# Designing a minibinder against acyloxyacyl hydrolase

The target is acyloxyacyl hydrolase from Pseudoalteromonas.

Target sequence: MQNLIGDARFYFETSVNMWEYRHGDKTQSNLVLAMSPVLQFPAFSFNNTPFYVEAGIGVSLIDETQFAGKNISTHYQFEDRIGLVADFGHTNIALRVIHYSNAGFKEPNPGLNFLTLSVAKRF

Starting binder sequence: LHFSPKQLELFREGVRKFIAAVKGEISLDEVFELMEKFNEQDPGAQPPPRFSNEPGLKTIRELLEELLNQ

Predicted structure:
């Protein structure tokens, strides 16, 4: 019999992101580097494809503090995520909500939410 | 995490569509379209391609067993 914590999977995610904001004919980009510890908990399976619910809290460094009409105040931001992962073995597909904030260390701290869909391969 | 009511609605629909897409019932394009709608709410920005590493995953049980066998 498996328990929730003992059967959870763990990894560190390191990532490079380029956010884009489009308003009218103008485009703004912002480079983000992040490192986040992540836990994936078994949830359910369909047709022998296991699904995991994941949660993670990490840190990021963001190039521009003025982005998408907002002042996020600091180049550092916490990166929080919740996601659902379908694991096909060597490949997985995931839907994630990712939230960035400075946790109130400096105002203003409006926060940024992204919904992402990803494909990953395991080495 | 703080969602507006609209973001929460879109997230719930997104989970439903994602599961349906994995089951082969709908196209992943429907999930991408919903992702765009979500991201238009706030910050009004689209996530770019994300590049990350995902090393081989081990359960907490496996990691503890390896530590204890050292």

All structures and outcomes here come from computation, and none has been measured experimentally.

## The helical face and the N-terminus

Q: With the starting design as the baseline, what do G14L and I19Y do in binder helix 1?

A: They are predicted to weaken binding greatly. In the baseline, G14 grazes target L95, and I19 rests against target F44 and L84. The mutant cannot be placed reliably on the target. Crowding by larger side chains is plausible, but neither edit can be singled out.

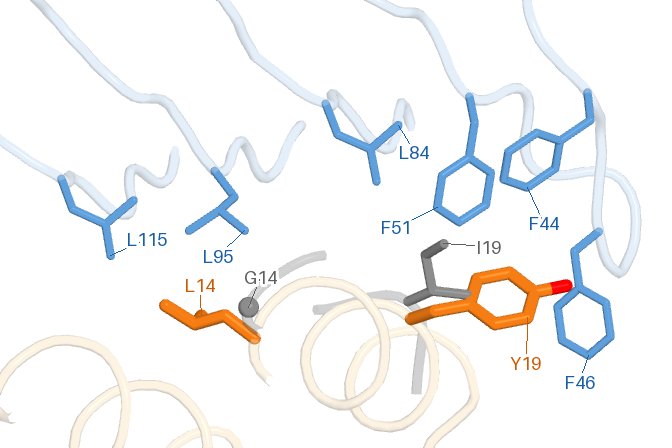
G14L and I19Y near target F44, L84 and L95, with old side chains in gray, new ones in orange and target residues in blue. Dashes in these pictures mark polar contacts in a single prediction; a bond that most other predictions lack is treated as absent in the text.

Q: How does F18W, in the same helix, fare?

A: It underperforms badly in silico. F18 nestles among target L84, I93, A94, L95 and L117, whereas the mutant yields no trustworthy complex. This hydrophobic patch may fit a phenyl ring but not the larger indole.

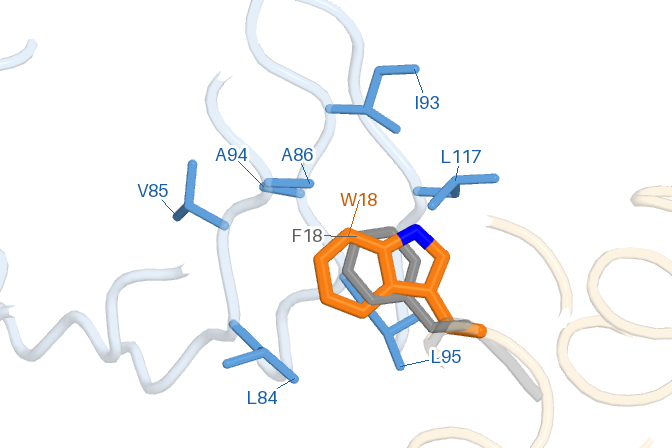
F18W among target L84, I93, A94, L95 and L117.

Q: What about L1M, at the binder's N-terminus?

A: It is predicted to strengthen binding and joins the baseline. L1 touches target I82 and H99; methionine keeps both and also reaches target D80 and R81. Its longer, flexible chain probably follows this surface more closely.

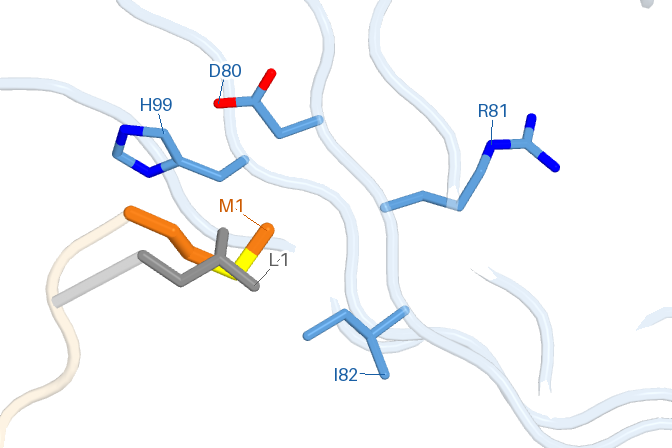
L1M beside target D80, R81, I82 and H99.

Q: What happens with I19L in helix 1 and V31T in helix 2?

A: The result is a large predicted loss. I19 lies against target F44 and L84, and V31 against target L117, but the mutant has no dependable placement. Altered branching at position 19 or a hydroxyl facing target L117 could each disturb hydrophobic packing.

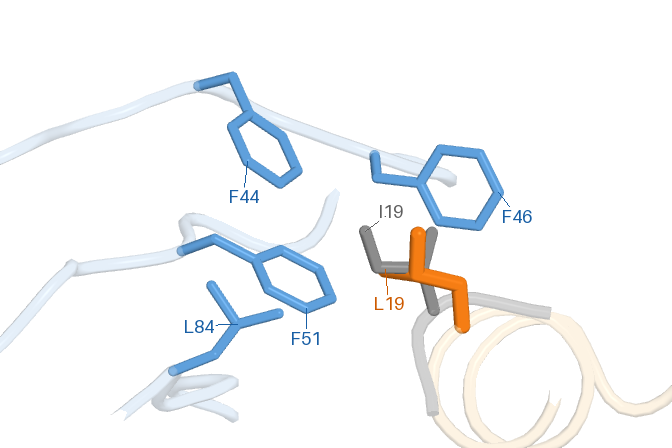
I19L near target F44, F46, F51 and L84.

## The strand, its flanking loops and the helices

Q: How do the loop edits A45E and P55A compare with the baseline?

A: They underperform in silico. A45 contacts target F114 and P55 contacts target Y11, while neither replacement holds a steady contact. The binder shifts, and its Q46 loses a backbone hydrogen bond to target E20. Losing nonpolar contact with either aromatic ring may contribute.

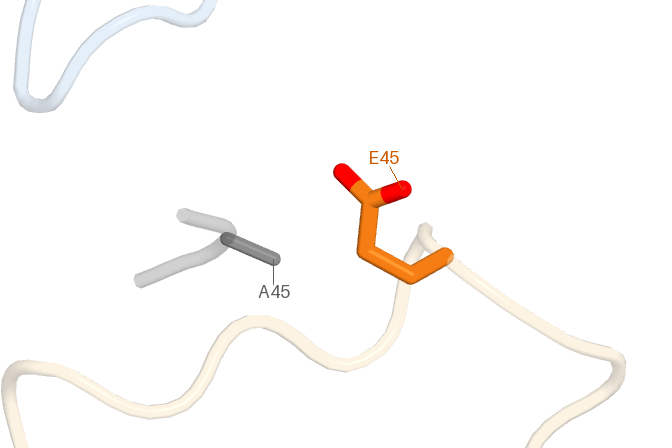
A45E, with the old binder overlaid on the new pose and no target residue near enough to draw.

Q: What follows from D42W and N53G, in the loops on either side of the strand?

A: Binding is predicted to weaken. D42 trades its salt bridge with target K70 for broad tryptophan packing and a hydrogen bond to the backbone of target N113. Glycine loses the hydrogen bonds that N53 makes to target F12 and T14, and the binder shifts. The added packing apparently cannot repay the lost polar contacts.

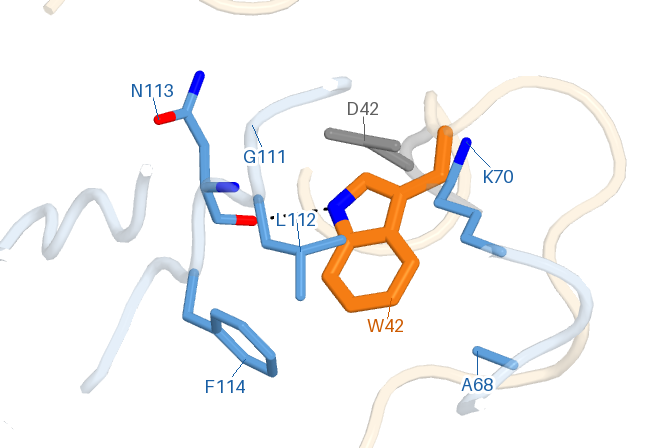
D42W beside target A68, K70, L112, N113 and F114.

Q: What is the effect of L28V in helix 2 with K58M in the loop before helix 3?

A: Predicted binding is about the same, so the baseline stays. Either side chain at position 28 only brushes target L117. K58 makes a backbone hydrogen bond with target F10, whereas methionine merely skims that region, with no evident net cost.

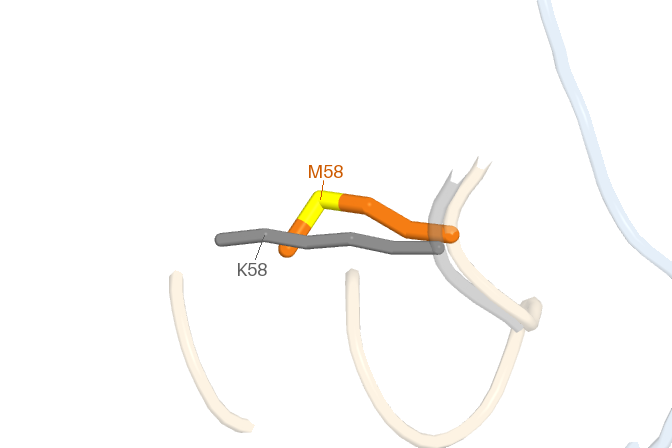
K58M, with no target residue near enough to draw.

Q: How does the binder respond to G14F in helix 1 and F51M in the strand?

A: It shows a large predicted loss. G14 lies just against target L95, and F51 pairs through its backbone with target V16. The mutant gives no reliable complex to inspect. Bulk at position 14 is again a suspect, though the strand edit could also be responsible.

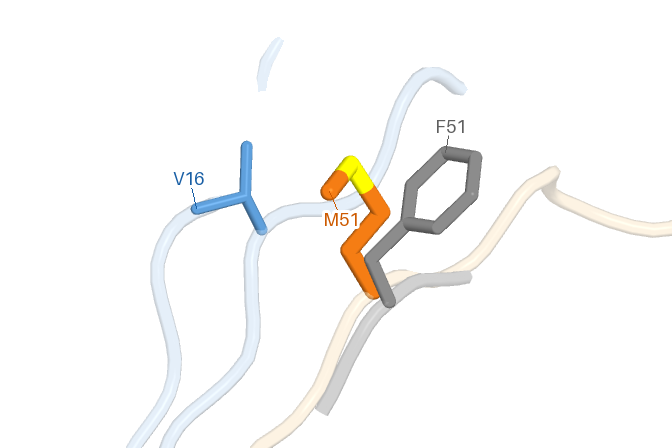
F51M next to target V16.

Q: What does G44L do in the loop after helix 2?

A: It is predicted to weaken binding. Glycine lightly touches target Y21 and R22, while leucine settles against target F67. That added contact does not explain the loss; the loop may need backbone angles that glycine adopts more easily.

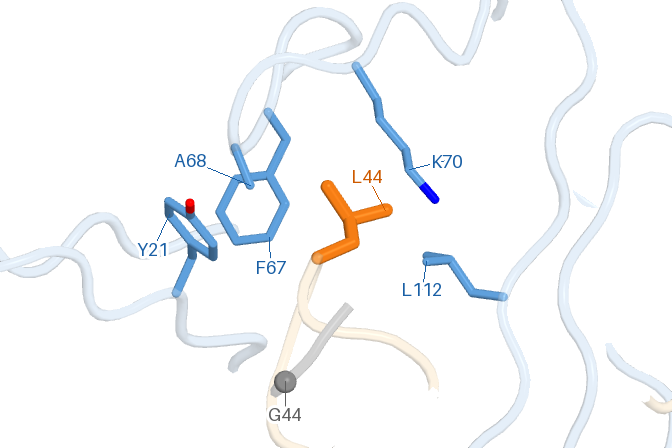
G44L near target Y21, F67 and A68, with the old binder overlaid on the new pose.

Q: What comes of F11W in helix 1 with P49I in the strand?

A: The mutant outperforms the baseline in silico, and both edits are kept. F11 contacts target V97 and L115, and tryptophan extends this to target L95 and R96. Isoleucine retains proline's backbone hydrogen bond with target M18, though not its packing there. The broader ring is a plausible cause, but neither edit is tested alone.

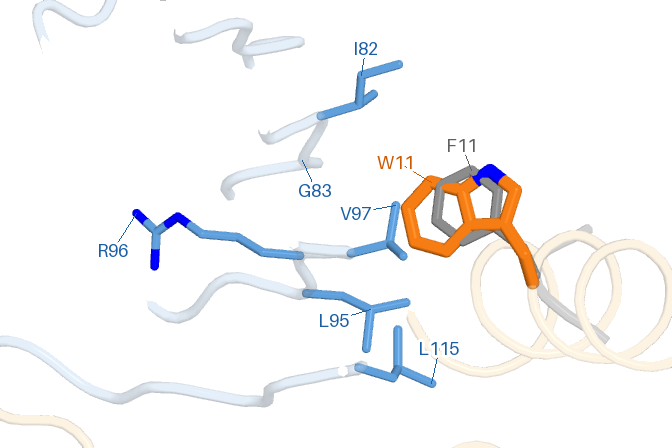
F11W among target L95, R96, V97 and L115.

## The loop after helix 2 and the strand's polar contacts

Q: How do the loop edits G44L and P48A fare on this baseline?

A: They bring a large predicted loss. Leucine reaches target F67, A68 and L112, where glycine only grazes target Y21. P48 lies against target F114 and T116, and alanine keeps only F114. Replacing glycine and proline may alter the loop's preferred shape.

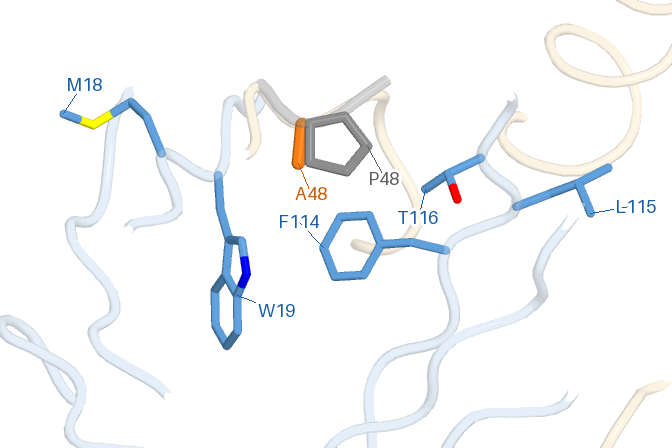
P48A near target W19, F114 and T116.

Q: And G44L alone, on the same baseline?

A: It too underperforms heavily in silico, so a large loss does not require P48A. Leucine contacts target F67, A68, L112 and F114, but binder P43, P48 and R50 lose their packing with target L112, T116 and I98, respectively. Other contacts form, suggesting a loop rearrangement that costs more than it returns.

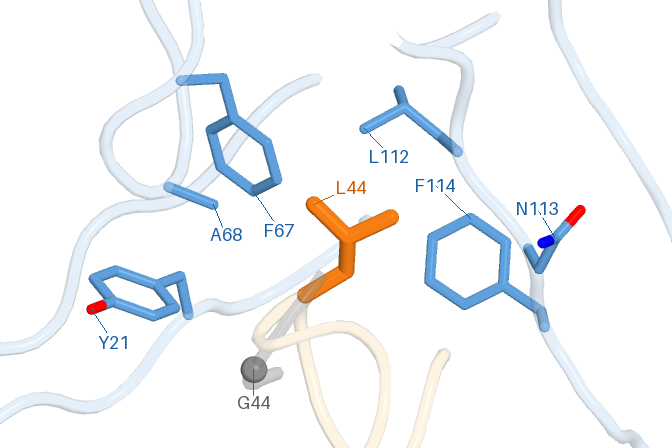
G44L beside target F67, A68, L112 and F114.

Q: What does the strand edit R50T do?

A: It is predicted to weaken binding sharply. R50 forms salt bridges with target E13 and E79, hydrogen bonds with target N17 and Y100, and rests on target S15 and I98. Threonine holds only N17. Arginine's reach and charge appear to matter despite the like charge of nearby target R81.

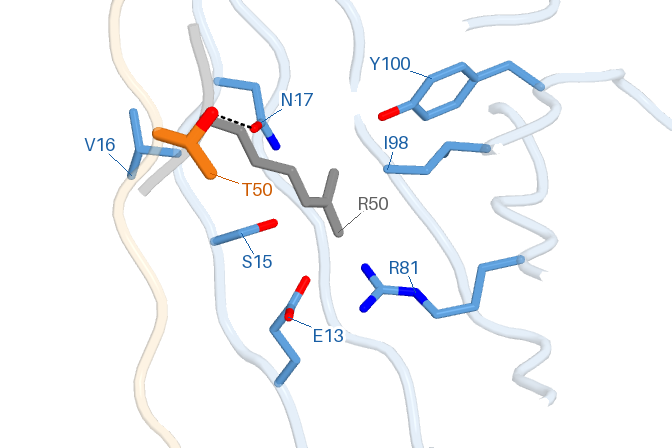
R50T among target E13, S15, N17, R81, I98 and Y100.

Q: What if R50T comes with G14A in helix 1?

A: This is a predicted loss against the baseline, though smaller than with R50T alone. Threonine again lacks arginine's salt bridges and only brushes target E13 and S15. Alanine turns glycine's faint touch on target L95 into packing, which may offset part of the damage.

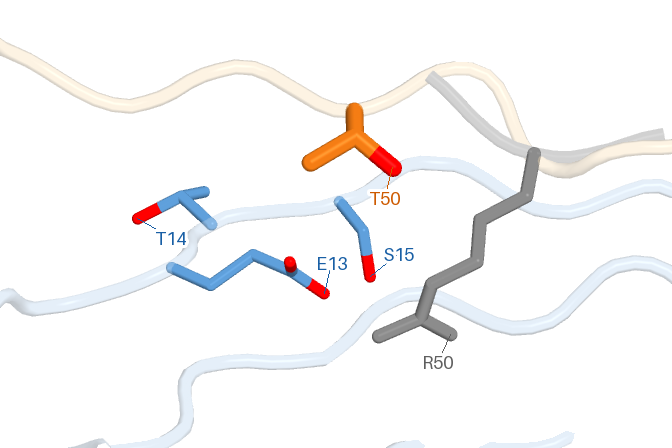
R50T near target E13, T14 and S15, with the old binder overlaid on the new pose.

## The helices and the adjoining loop

Q: How does F32I in helix 2 compare?

A: It is about level in silico and is not kept. Both side chains rest against target L117, so this contact seems not to require an aromatic ring.

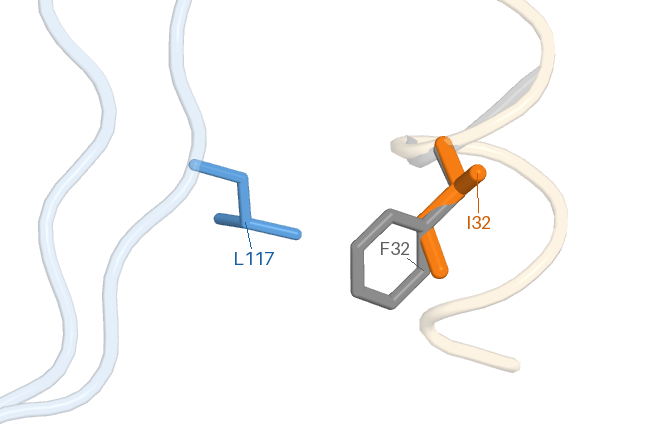
F32I beside target L117.

Q: What about V15A in helix 1?

A: Predicted binding hardly changes, and the baseline stands. Valine and alanine both just skim target L84 and L95, so there is probably little packing to lose.

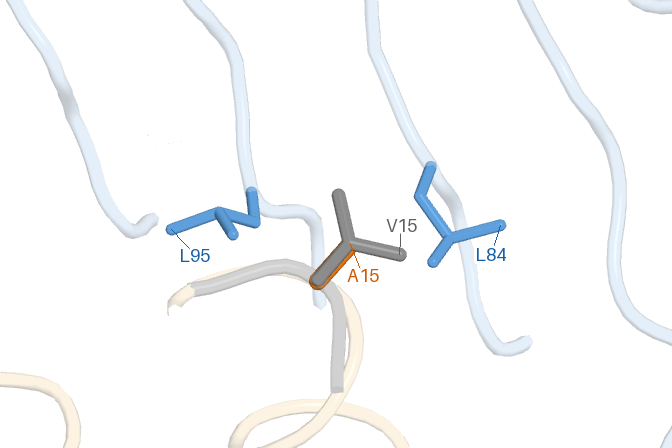
V15A near target L84 and L95.

Q: What do N39E in helix 2 and A45I in the following loop do?

A: They give a predicted gain, and both are carried forward. N39 touches target F114 and hydrogen bonds to the backbone of target L115, while glutamate makes no lasting contact. Isoleucine replaces alanine's glancing contacts with packing against target A68 and F114. That hydrophobic fit may outweigh the lost bond, although the edits are not separated.

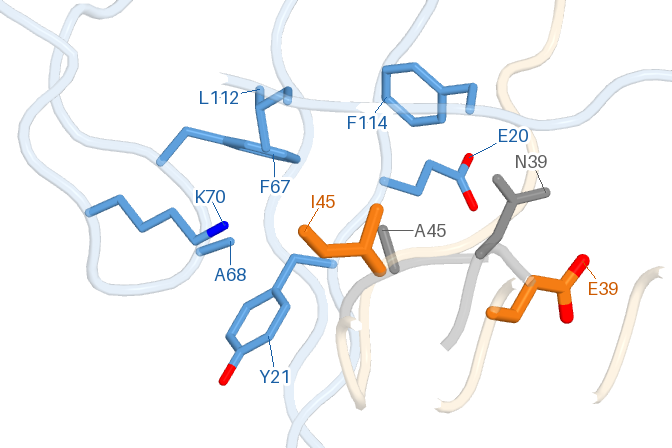
A45I and N39E near target Y21, F67, A68, K70 and F114.

## What this target wants from a binder

The best design carries L1M, F11W, N39E, A45I and P49I. It far outperforms the starting design in silico, with a confidently modelled interface.

Its sequence: MHFSPKQLELWREGVRKFIAAVKGEISLDEVFELMEKFEEQDPGIQPPIRFSNEPGLKTIRELLEELLNQ

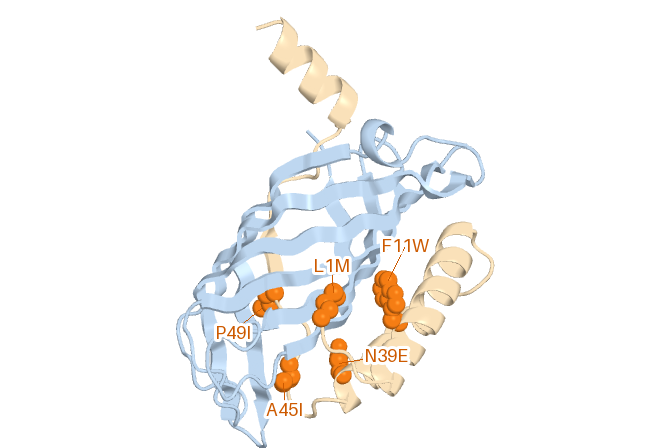
The whole final complex, with the target in pale blue, the binder in pale orange and side chains that differ from the start as orange spheres.

The predictions favor a hydrophobic face laid across the target's strands. On the binder, that means flexible methionine at position 1, a broad aromatic at 11 and phenylalanine at 18, supported by I19, V22, M35 and F38. Tryptophan at 11 and isoleucine at loop position 45 both add packing, but each is favored only as part of a pair of edits. Binder positions 15, 28 and 32 tolerate the smaller hydrophobic residues tried.

They also favor backbone pairing along the target's strand, through binder Q46, I49, F51, N53, K58 and I60. Position 50 is best served by arginine's long, positive side chain, which reaches target E13 and E79. The best design also retains the salt bridge from binder D42 to target K70.

The predictions argue most directly against F18W, G44L and R50T. Paired edits also cast doubt on bulky residues at position 14, replacements for I19, glutamate at 45 and removal of the polar contacts at 42 and 53. Extra packing alone is no assurance of a predicted gain, especially where it replaces a loop glycine or a salt bridge.